User: The target is holo-[acyl-carrier-protein] synthase from Mycoplasmatota, and the binder is a 90-residue minibinder.

Target sequence: MISIDLTKIKRFKKIKKEVLNRFLHPNEIEEYIKIEKEKKATFLATRWALKECIFKIDNNLYEFKKIHIKKTNQGRYIFEDFQLSTTNEDGYVVAVAFKK

Starting design: NPAEELEDKLFLEFVEISFDVFDLLPELKNHPDQTPEVREAFPSLAQAQSRLYDLYKAGRYDEAIEVASSIADKKLSRKLMRVFRRLKAQ

This is the structural model for those sequences.
Amino acid sequence: MISIDLTKIKRFKKIKKEVLNRFLHPNEIEEYIKIEKEKKATFLATRWALKECIFKIDNNLYEFKKIHIKKTNQGRYIFEDFQLSTTNEDGYVVAVAFKK
Amino acid sequence: NPAEELEDKLFLEFVEISFDVFDLLPELKNHPDQTPEVREAFPSLAQAQSRLYDLYKAGRYDEAIEVASSIADKKLSRKLMRVFRRLKAQ
């Protein structure tokens, strides 16, 4: 099964702190705090888009704060046995997820 | 720009209500009496939420109002319909 999501990065510039705790894993919040201010919205948009893709494939994964998406040194996203990919350009993020 | 500010506010409202929907999903999944109606309620609500998010992004607000109206929890249904009606009125 495959899913795709397109989202605007700017929508995440004004996200309330309470919302962050609802959709980011505690380890992702730790990463978020350390990121440069101008990159924070892209970080949020990317993780939101990936988690929406994961949820579309498996509706049992509705607790986004329990999904810890790791990023390898090569820039690949990892969560369980999902195949994940993203790209961004012109203020948009596209995310794709696949699971057999 | 007041129109853009309203749209941003309504997006955040939609996101918050979506998490309120997600808070109901464990109750349906773990319901002690798994009748056919209860077994269908979990996937129906989860798919409705996914559908609403796609309709929001597409600007298809009349269809979003219809999907929201079908949600069994009347409080969440009314909150979602209000958000989409306000988006449509823009």

How does this design sit on the target?

Reply: It binds through two helices in the model. On the first, Phe11, Leu12, Val15, Phe19 and Phe22 cover a largely hydrophobic surface that includes target Phe12, Ile15, Trp48, Phe55 and Tyr62, while binder Glu16 and Asp23 pair with target Lys16 and Arg22. The second helix brings Phe42, Ala46, Tyr53, Asp54, Tyr56 and Lys57 to the interface. All structures and outcomes here are computed, with nothing measured in a lab.

User: What happens with arginine in place of binder Tyr53?

Reply: Tyr53 hydrogen-bonds to target Asp5 and Trp48 and rests against Glu52. The change is predicted to be strongly deleterious, so the starting design remains the running best. No reliable binding arrangement emerges, perhaps because this site needs an aromatic ring.

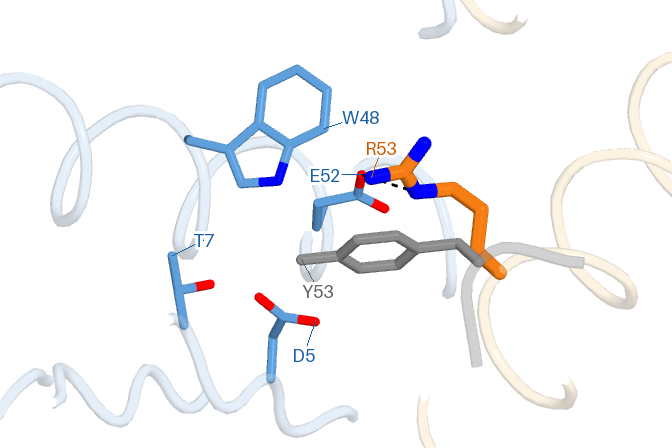
Arginine (orange) in place of binder Tyr53 (gray), with target Asp5, Thr7, Trp48 and Glu52 in blue. Only one of the repeated predictions is pictured each time, with dashes for its possible hydrogen bonds; some don't hold up in repeat predictions, and the text doesn't count them.

User: And leucine in place of binder Phe19?

Reply: Phe19 lies against target Arg22, Phe23 and Trp48, with a backbone hydrogen bond to Arg22. This is a large predicted gain, and the candidate becomes the running best. Leucine keeps those contacts except Phe23. Elsewhere, binder Glu4 and Asp8 gain salt bridges to target Lys8, and target Arg11 meets binder Asp8 instead of Tyr56. The smaller side chain may let the helix settle better.

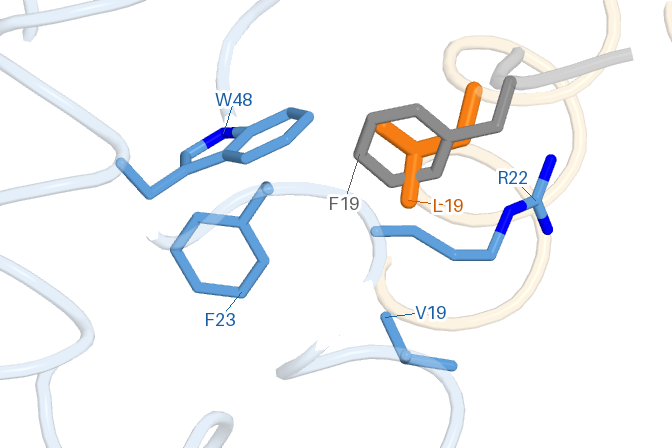
Leucine in place of binder Phe19, with target Val19, Arg22, Phe23 and Trp48.

User: With Leu19 carried forward, what about arginine in place of binder Tyr53?

Reply: The tyrosine still contacts target Asp5, Trp48 and Glu52. The predicted effect is again strongly negative. Arginine forms a salt bridge with target Glu52 but gives up the hydrogen bonds, and binder Leu19 leaves target Trp48. A charge pair apparently cannot replace the ring.

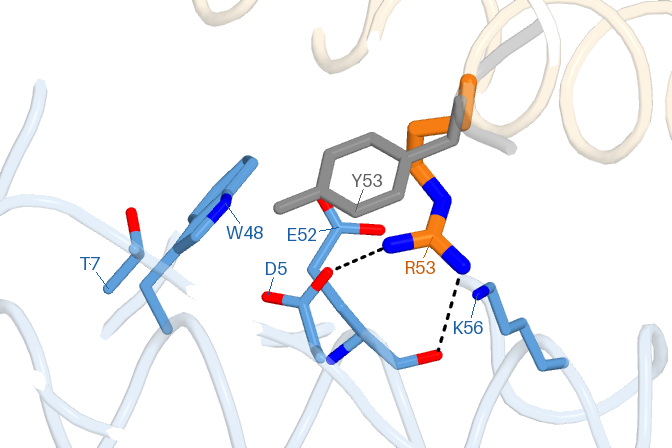
Arginine in place of binder Tyr53, with target Asp5, Trp48, Glu52 and Lys56.

User: How does glutamine in place of binder Leu12 fare?

Reply: Leu12 touches target Lys14 and Ile15. The change is predicted to be neutral and is not kept. Glutamine stays against target Ile15 and hydrogen-bonds to the backbone of Lys16, while binder Glu4 and Asp8 lose salt bridges. These effects may cancel.

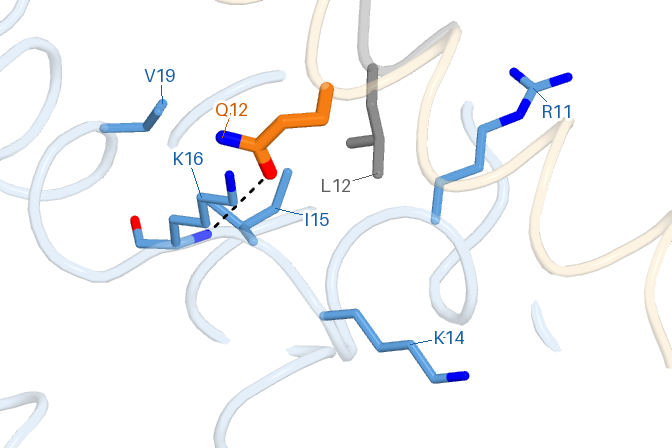
Glutamine in place of binder Leu12, with target Lys14, Ile15 and Lys16.

User: What about leucine in place of binder Gln47?

Reply: Gln47, on the second helix, only grazes target Asn59. The prediction shows essentially no difference, so glutamine stays. Leucine makes the same marginal contact, which suggests that this position contributes little.

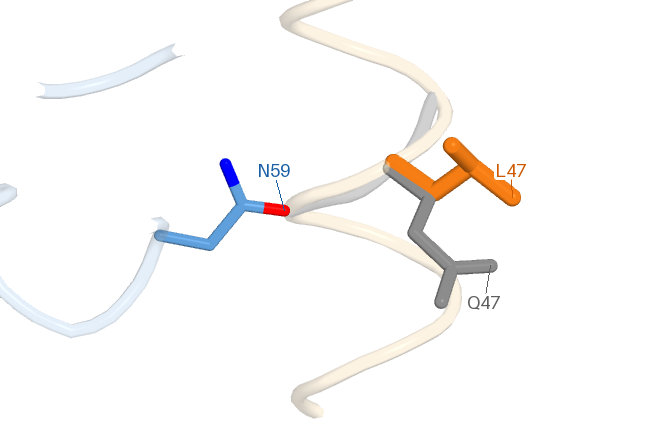
Leucine in place of binder Gln47, with target Asn59.

User: And valine in place of binder Ala46?

Reply: Ala46 sits against target Asn59. The result is a predicted loss, and alanine stays. Valine and binder Ser50 both reach target Phe55, but binder Leu19 loses target Trp48, and binder Lys29 loses a hydrogen bond to target Asn60. The added bulk probably nudges the binder out of position.

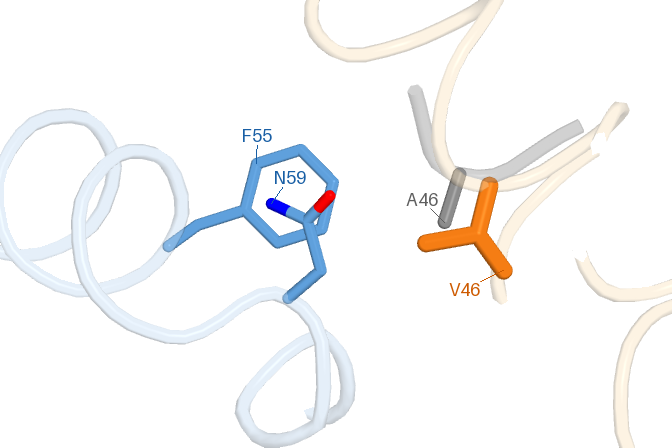
Valine in place of binder Ala46, with target Phe55 and Asn59.

User: What does glycine in place of binder Asp20 do?

Reply: Asp20, on the first helix, forms a salt bridge with target Arg22 in the running best. A large predicted loss follows, and the binder cannot be placed with confidence. Glycine removes the charge and tends to loosen helices, and either could be responsible.

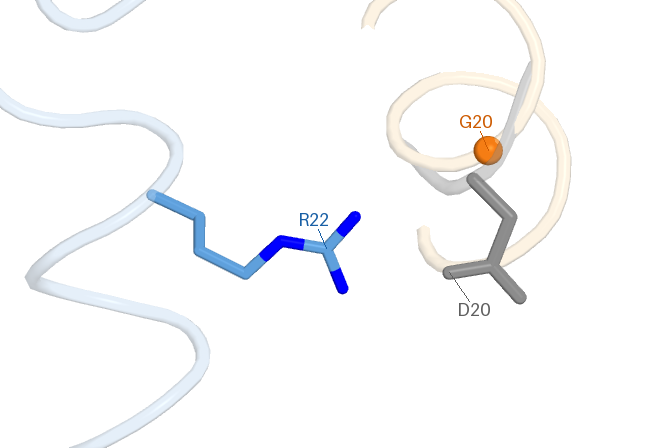
Glycine in place of binder Asp20, with target Arg22.

User: How about aspartate in place of binder Glu4?

Reply: Glu4, near the start of the first helix, pairs with target Lys8 and Lys10. The predicted effect is neutral, leaving the running best as it is. The shorter aspartate holds no lasting contact, and binder Asp8 also loses target Lys8. These peripheral salt bridges seem dispensable.

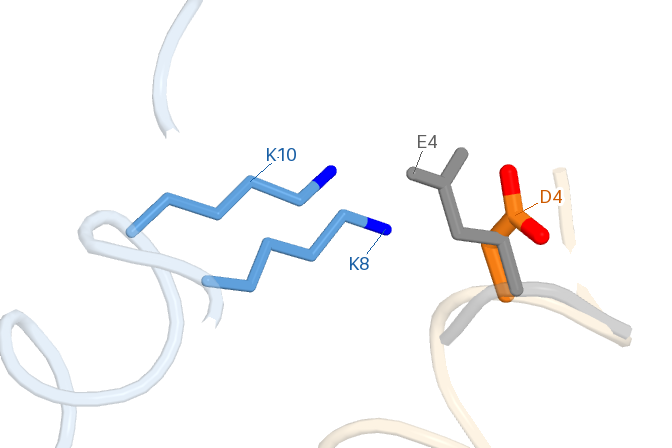
Aspartate in place of binder Glu4, with target Lys8 and Lys10.

User: And arginine in place of binder Leu19?

Reply: Leu19 nestles against target Arg22 and Trp48. This change is predicted to be highly deleterious. No dependable complex results, plausibly because a long, positive side chain suits neither the hydrophobic patch nor the neighboring target arginine.

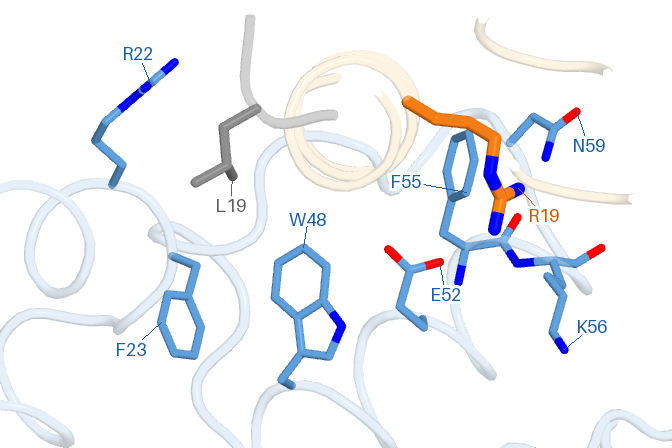
Arginine in place of binder Leu19, laid onto the earlier design's pose, with target Arg22, Phe23, Trp48 and Glu52.

User: What happens with tyrosine in place of binder Val15?

Reply: Val15 leans on target Trp48. The predicted effect is strongly negative, so valine stays. Tyrosine spreads across target Phe12, Ile15, Val19, Phe23 and Trp48, while binder Tyr53 loses its packing against target Asp5. The ring touches more of the target but may be too large for the helices to seat properly.

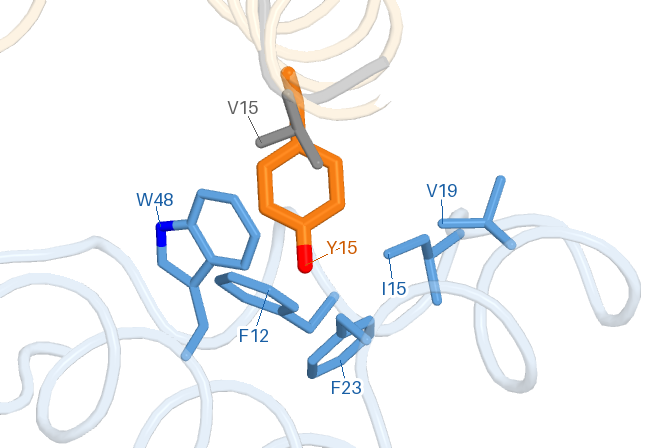
Tyrosine in place of binder Val15, with target Phe12, Ile15, Val19, Phe23 and Trp48.

User: And tyrosine in place of binder Ala46?

Reply: The alanine's methyl group meets target Asn59. This candidate shows a large predicted loss. Like valine, tyrosine adds contact with target Phe55 while binder Leu19 and Lys29 lose target Trp48 and Asn60, respectively. The larger residue fares worse, which suggests that room is limited.

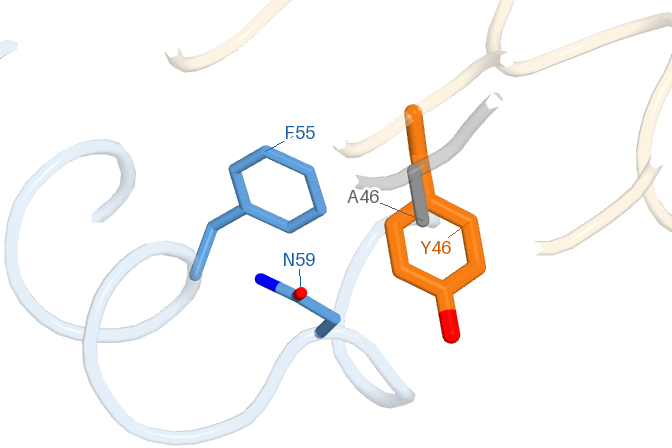
Tyrosine in place of binder Ala46, with target Phe55 and Asn59.

User: What about glutamine in place of binder Leu19?

Reply: Leucine contacts target Arg22 and Trp48. Replacing it is predicted to be strongly deleterious, and the binder's placement becomes uncertain. Glutamine is uncharged and similar in size, so its polarity is the likely problem.

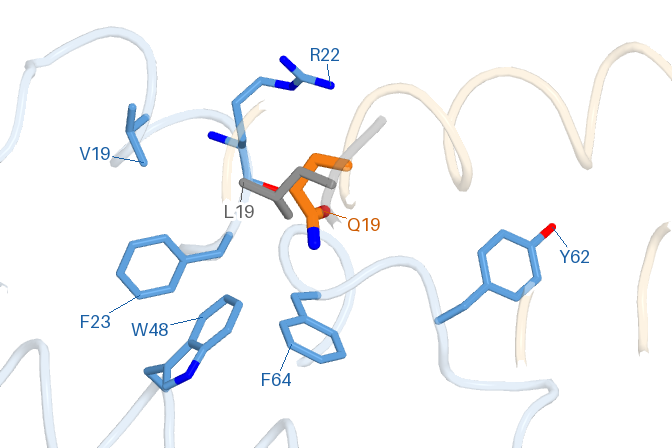
Glutamine in place of binder Leu19, with target Val19, Arg22, Phe23 and Trp48.

User: How does arginine in place of binder Glu16 fare?

Reply: Glu16 forms a salt bridge with target Lys16 and touches target Val19. The predicted loss is large, and glutamate stays. There is no trustworthy structure to inspect, but reversing the charge probably turns attraction to that lysine into repulsion.

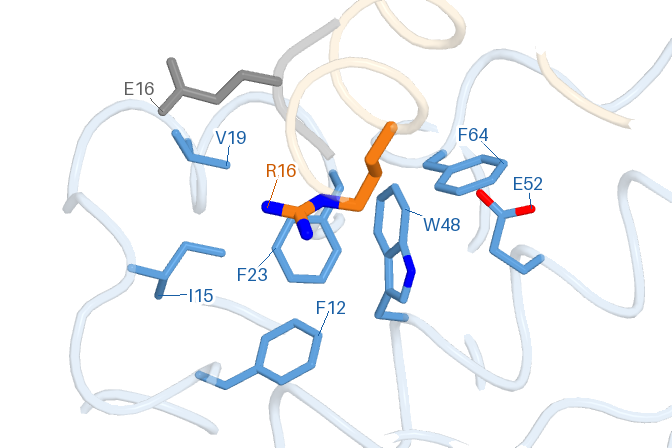
Arginine in place of binder Glu16, laid onto the earlier design's pose, with target Phe12, Ile15, Val19 and Trp48.

User: And tyrosine in place of binder Asp54?

Reply: Asp54, on the second helix, pairs with target Lys56. This is predicted to be neutral and is not carried forward. The new tyrosine finds no stable partner, while binder Tyr53 picks up contact with target Lys56. Either the salt bridge matters little or that contact compensates.

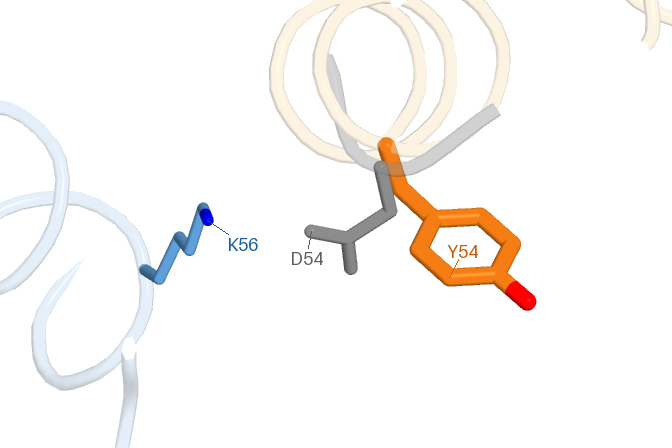
Tyrosine in place of binder Asp54, with target Lys56.

User: What does aspartate in place of binder Leu19 do?

Reply: Leu19 supplies nonpolar contact with target Trp48 and Arg22. The predicted effect is sharply negative, with no convincing bound arrangement. Aspartate could in principle pair with the arginine, but burying its charge likely costs too much.

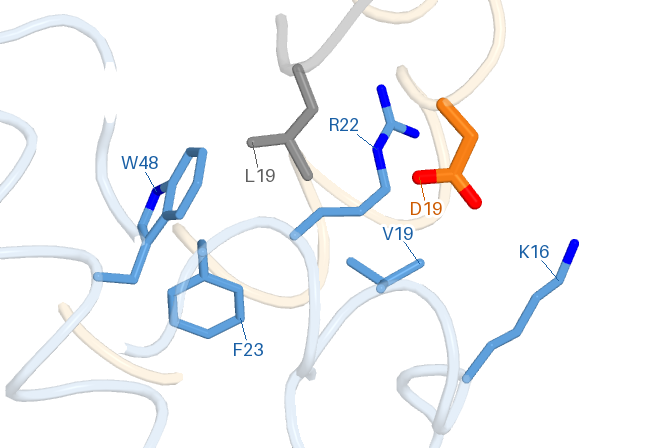
Aspartate in place of binder Leu19, laid onto the earlier design's pose, with target Arg22, Phe23 and Trp48.

User: How about tryptophan in place of binder Phe42?

Reply: Phe42, on the second helix, rests on target Tyr62. The change is predicted to be beneficial, and Trp42 joins Leu19 in the running best. Tryptophan only brushes target Asn59, Asn60 and Tyr62, while binder Ala46 gains contact with target Phe55. A small shift in seating may help, but the contacts do not clearly explain the gain.

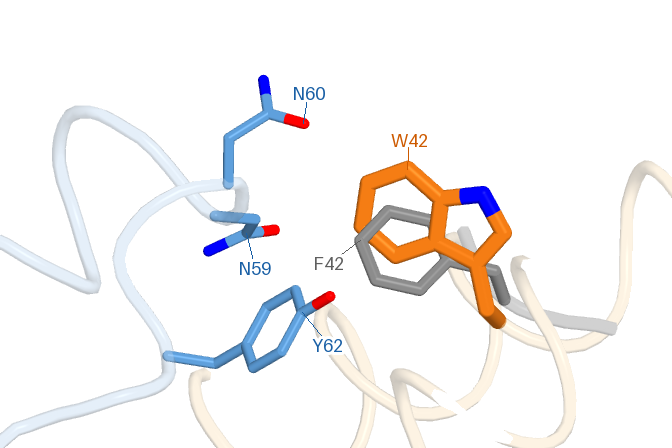
Tryptophan in place of binder Phe42, with target Asn59, Asn60 and Tyr62.

User: And glutamate in place of binder Leu19?

Reply: Leu19 still lies against target Arg22 and Trp48. The outcome is a large predicted loss, so leucine stays. The binder again has no well-defined position, consistent with a site that disfavors polar side chains, short or long.

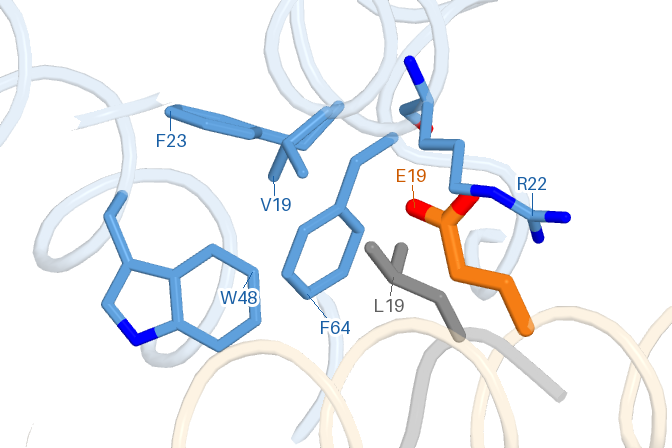
Glutamate in place of binder Leu19, with target Val19, Arg22, Phe23 and Trp48.

User: What happens with phenylalanine in place of binder Tyr53?

Reply: Tyr53 hydrogen-bonds to target Asp5 and Trp48 and lies against both, as well as Glu52. The predicted effect is positive, making this candidate the running best. Phenylalanine gives up the hydrogen bonds and fits against target Trp48, Glu52, Phe55 and Lys56, and binder Gln49 also reaches target Phe55. Together with the arginine results, this suggests that the ring matters and the hydroxyl is unnecessary.

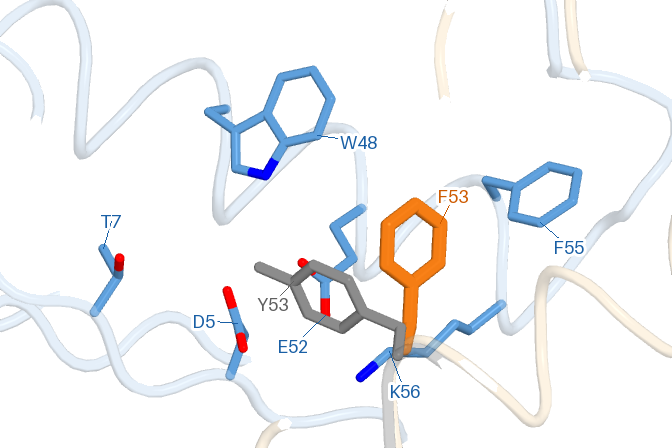
Phenylalanine in place of binder Tyr53, with target Asp5, Trp48, Glu52, Phe55 and Lys56.

User: And serine in place of binder Glu4?

Reply: Glu4 forms salt bridges with target Lys8 and Lys10. Neither a gain nor a loss is predicted, so glutamate stays. Serine scarcely reaches either lysine, which implies, as aspartate does, that these pairings add little.

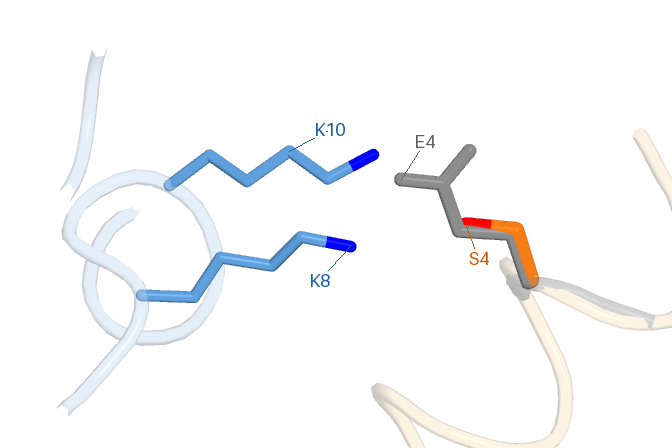
Serine in place of binder Glu4, with target Lys8 and Lys10.

User: Which design is best overall?

Reply: It is the one with leucine in place of Phe19, tryptophan in place of Phe42 and phenylalanine in place of Tyr53. It shows a large predicted gain over the start, and its interface is modelled with confidence.

Final design: NPAEELEDKLFLEFVEISLDVFDLLPELKNHPDQTPEVREAWPSLAQAQSRLFDLYKAGRYDEAIEVASSIADKKLSRKLMRVFRRLKAQ

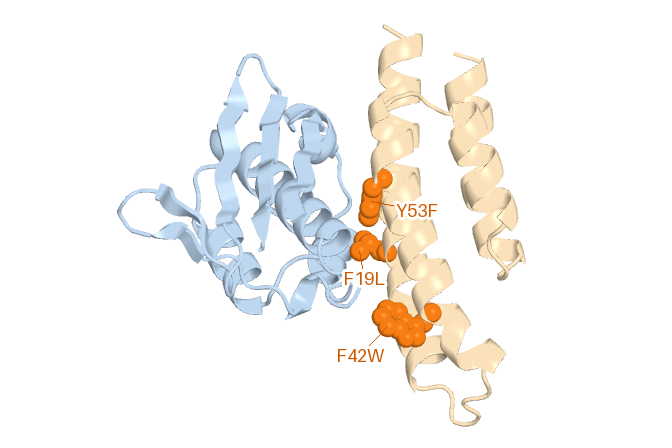
The whole final complex, with the target in pale blue, the binder in pale orange and the side chains that differ from the start as orange spheres.

User: What does this target want from a binder?

Reply: The predictions favor a closely fitted hydrophobic core around target Trp48. On the binder, that means a compact valine at 15, leucine rather than phenylalanine at 19, and an aromatic ring at 53, preferably phenylalanine. Near target Phe55, Asn59 and Asn60, they favor a small alanine at binder position 46 and tryptophan at 42. Binder Phe11 and Phe22 extend the hydrophobic face, though no candidate tests them.

Beside this core, the predictions favor acidic residues at binder positions 16 and 20, facing target Lys16 and Arg22. Binder positions 4, 12, 47 and 54 tolerate the changes tried, so not every salt bridge appears essential.

The changes to avoid in the binder are polar or charged residues at 19, arginine at 16 or 53, glycine at 20, and extra bulk at 15 or 46, where touching more of the target comes with weaker predicted binding.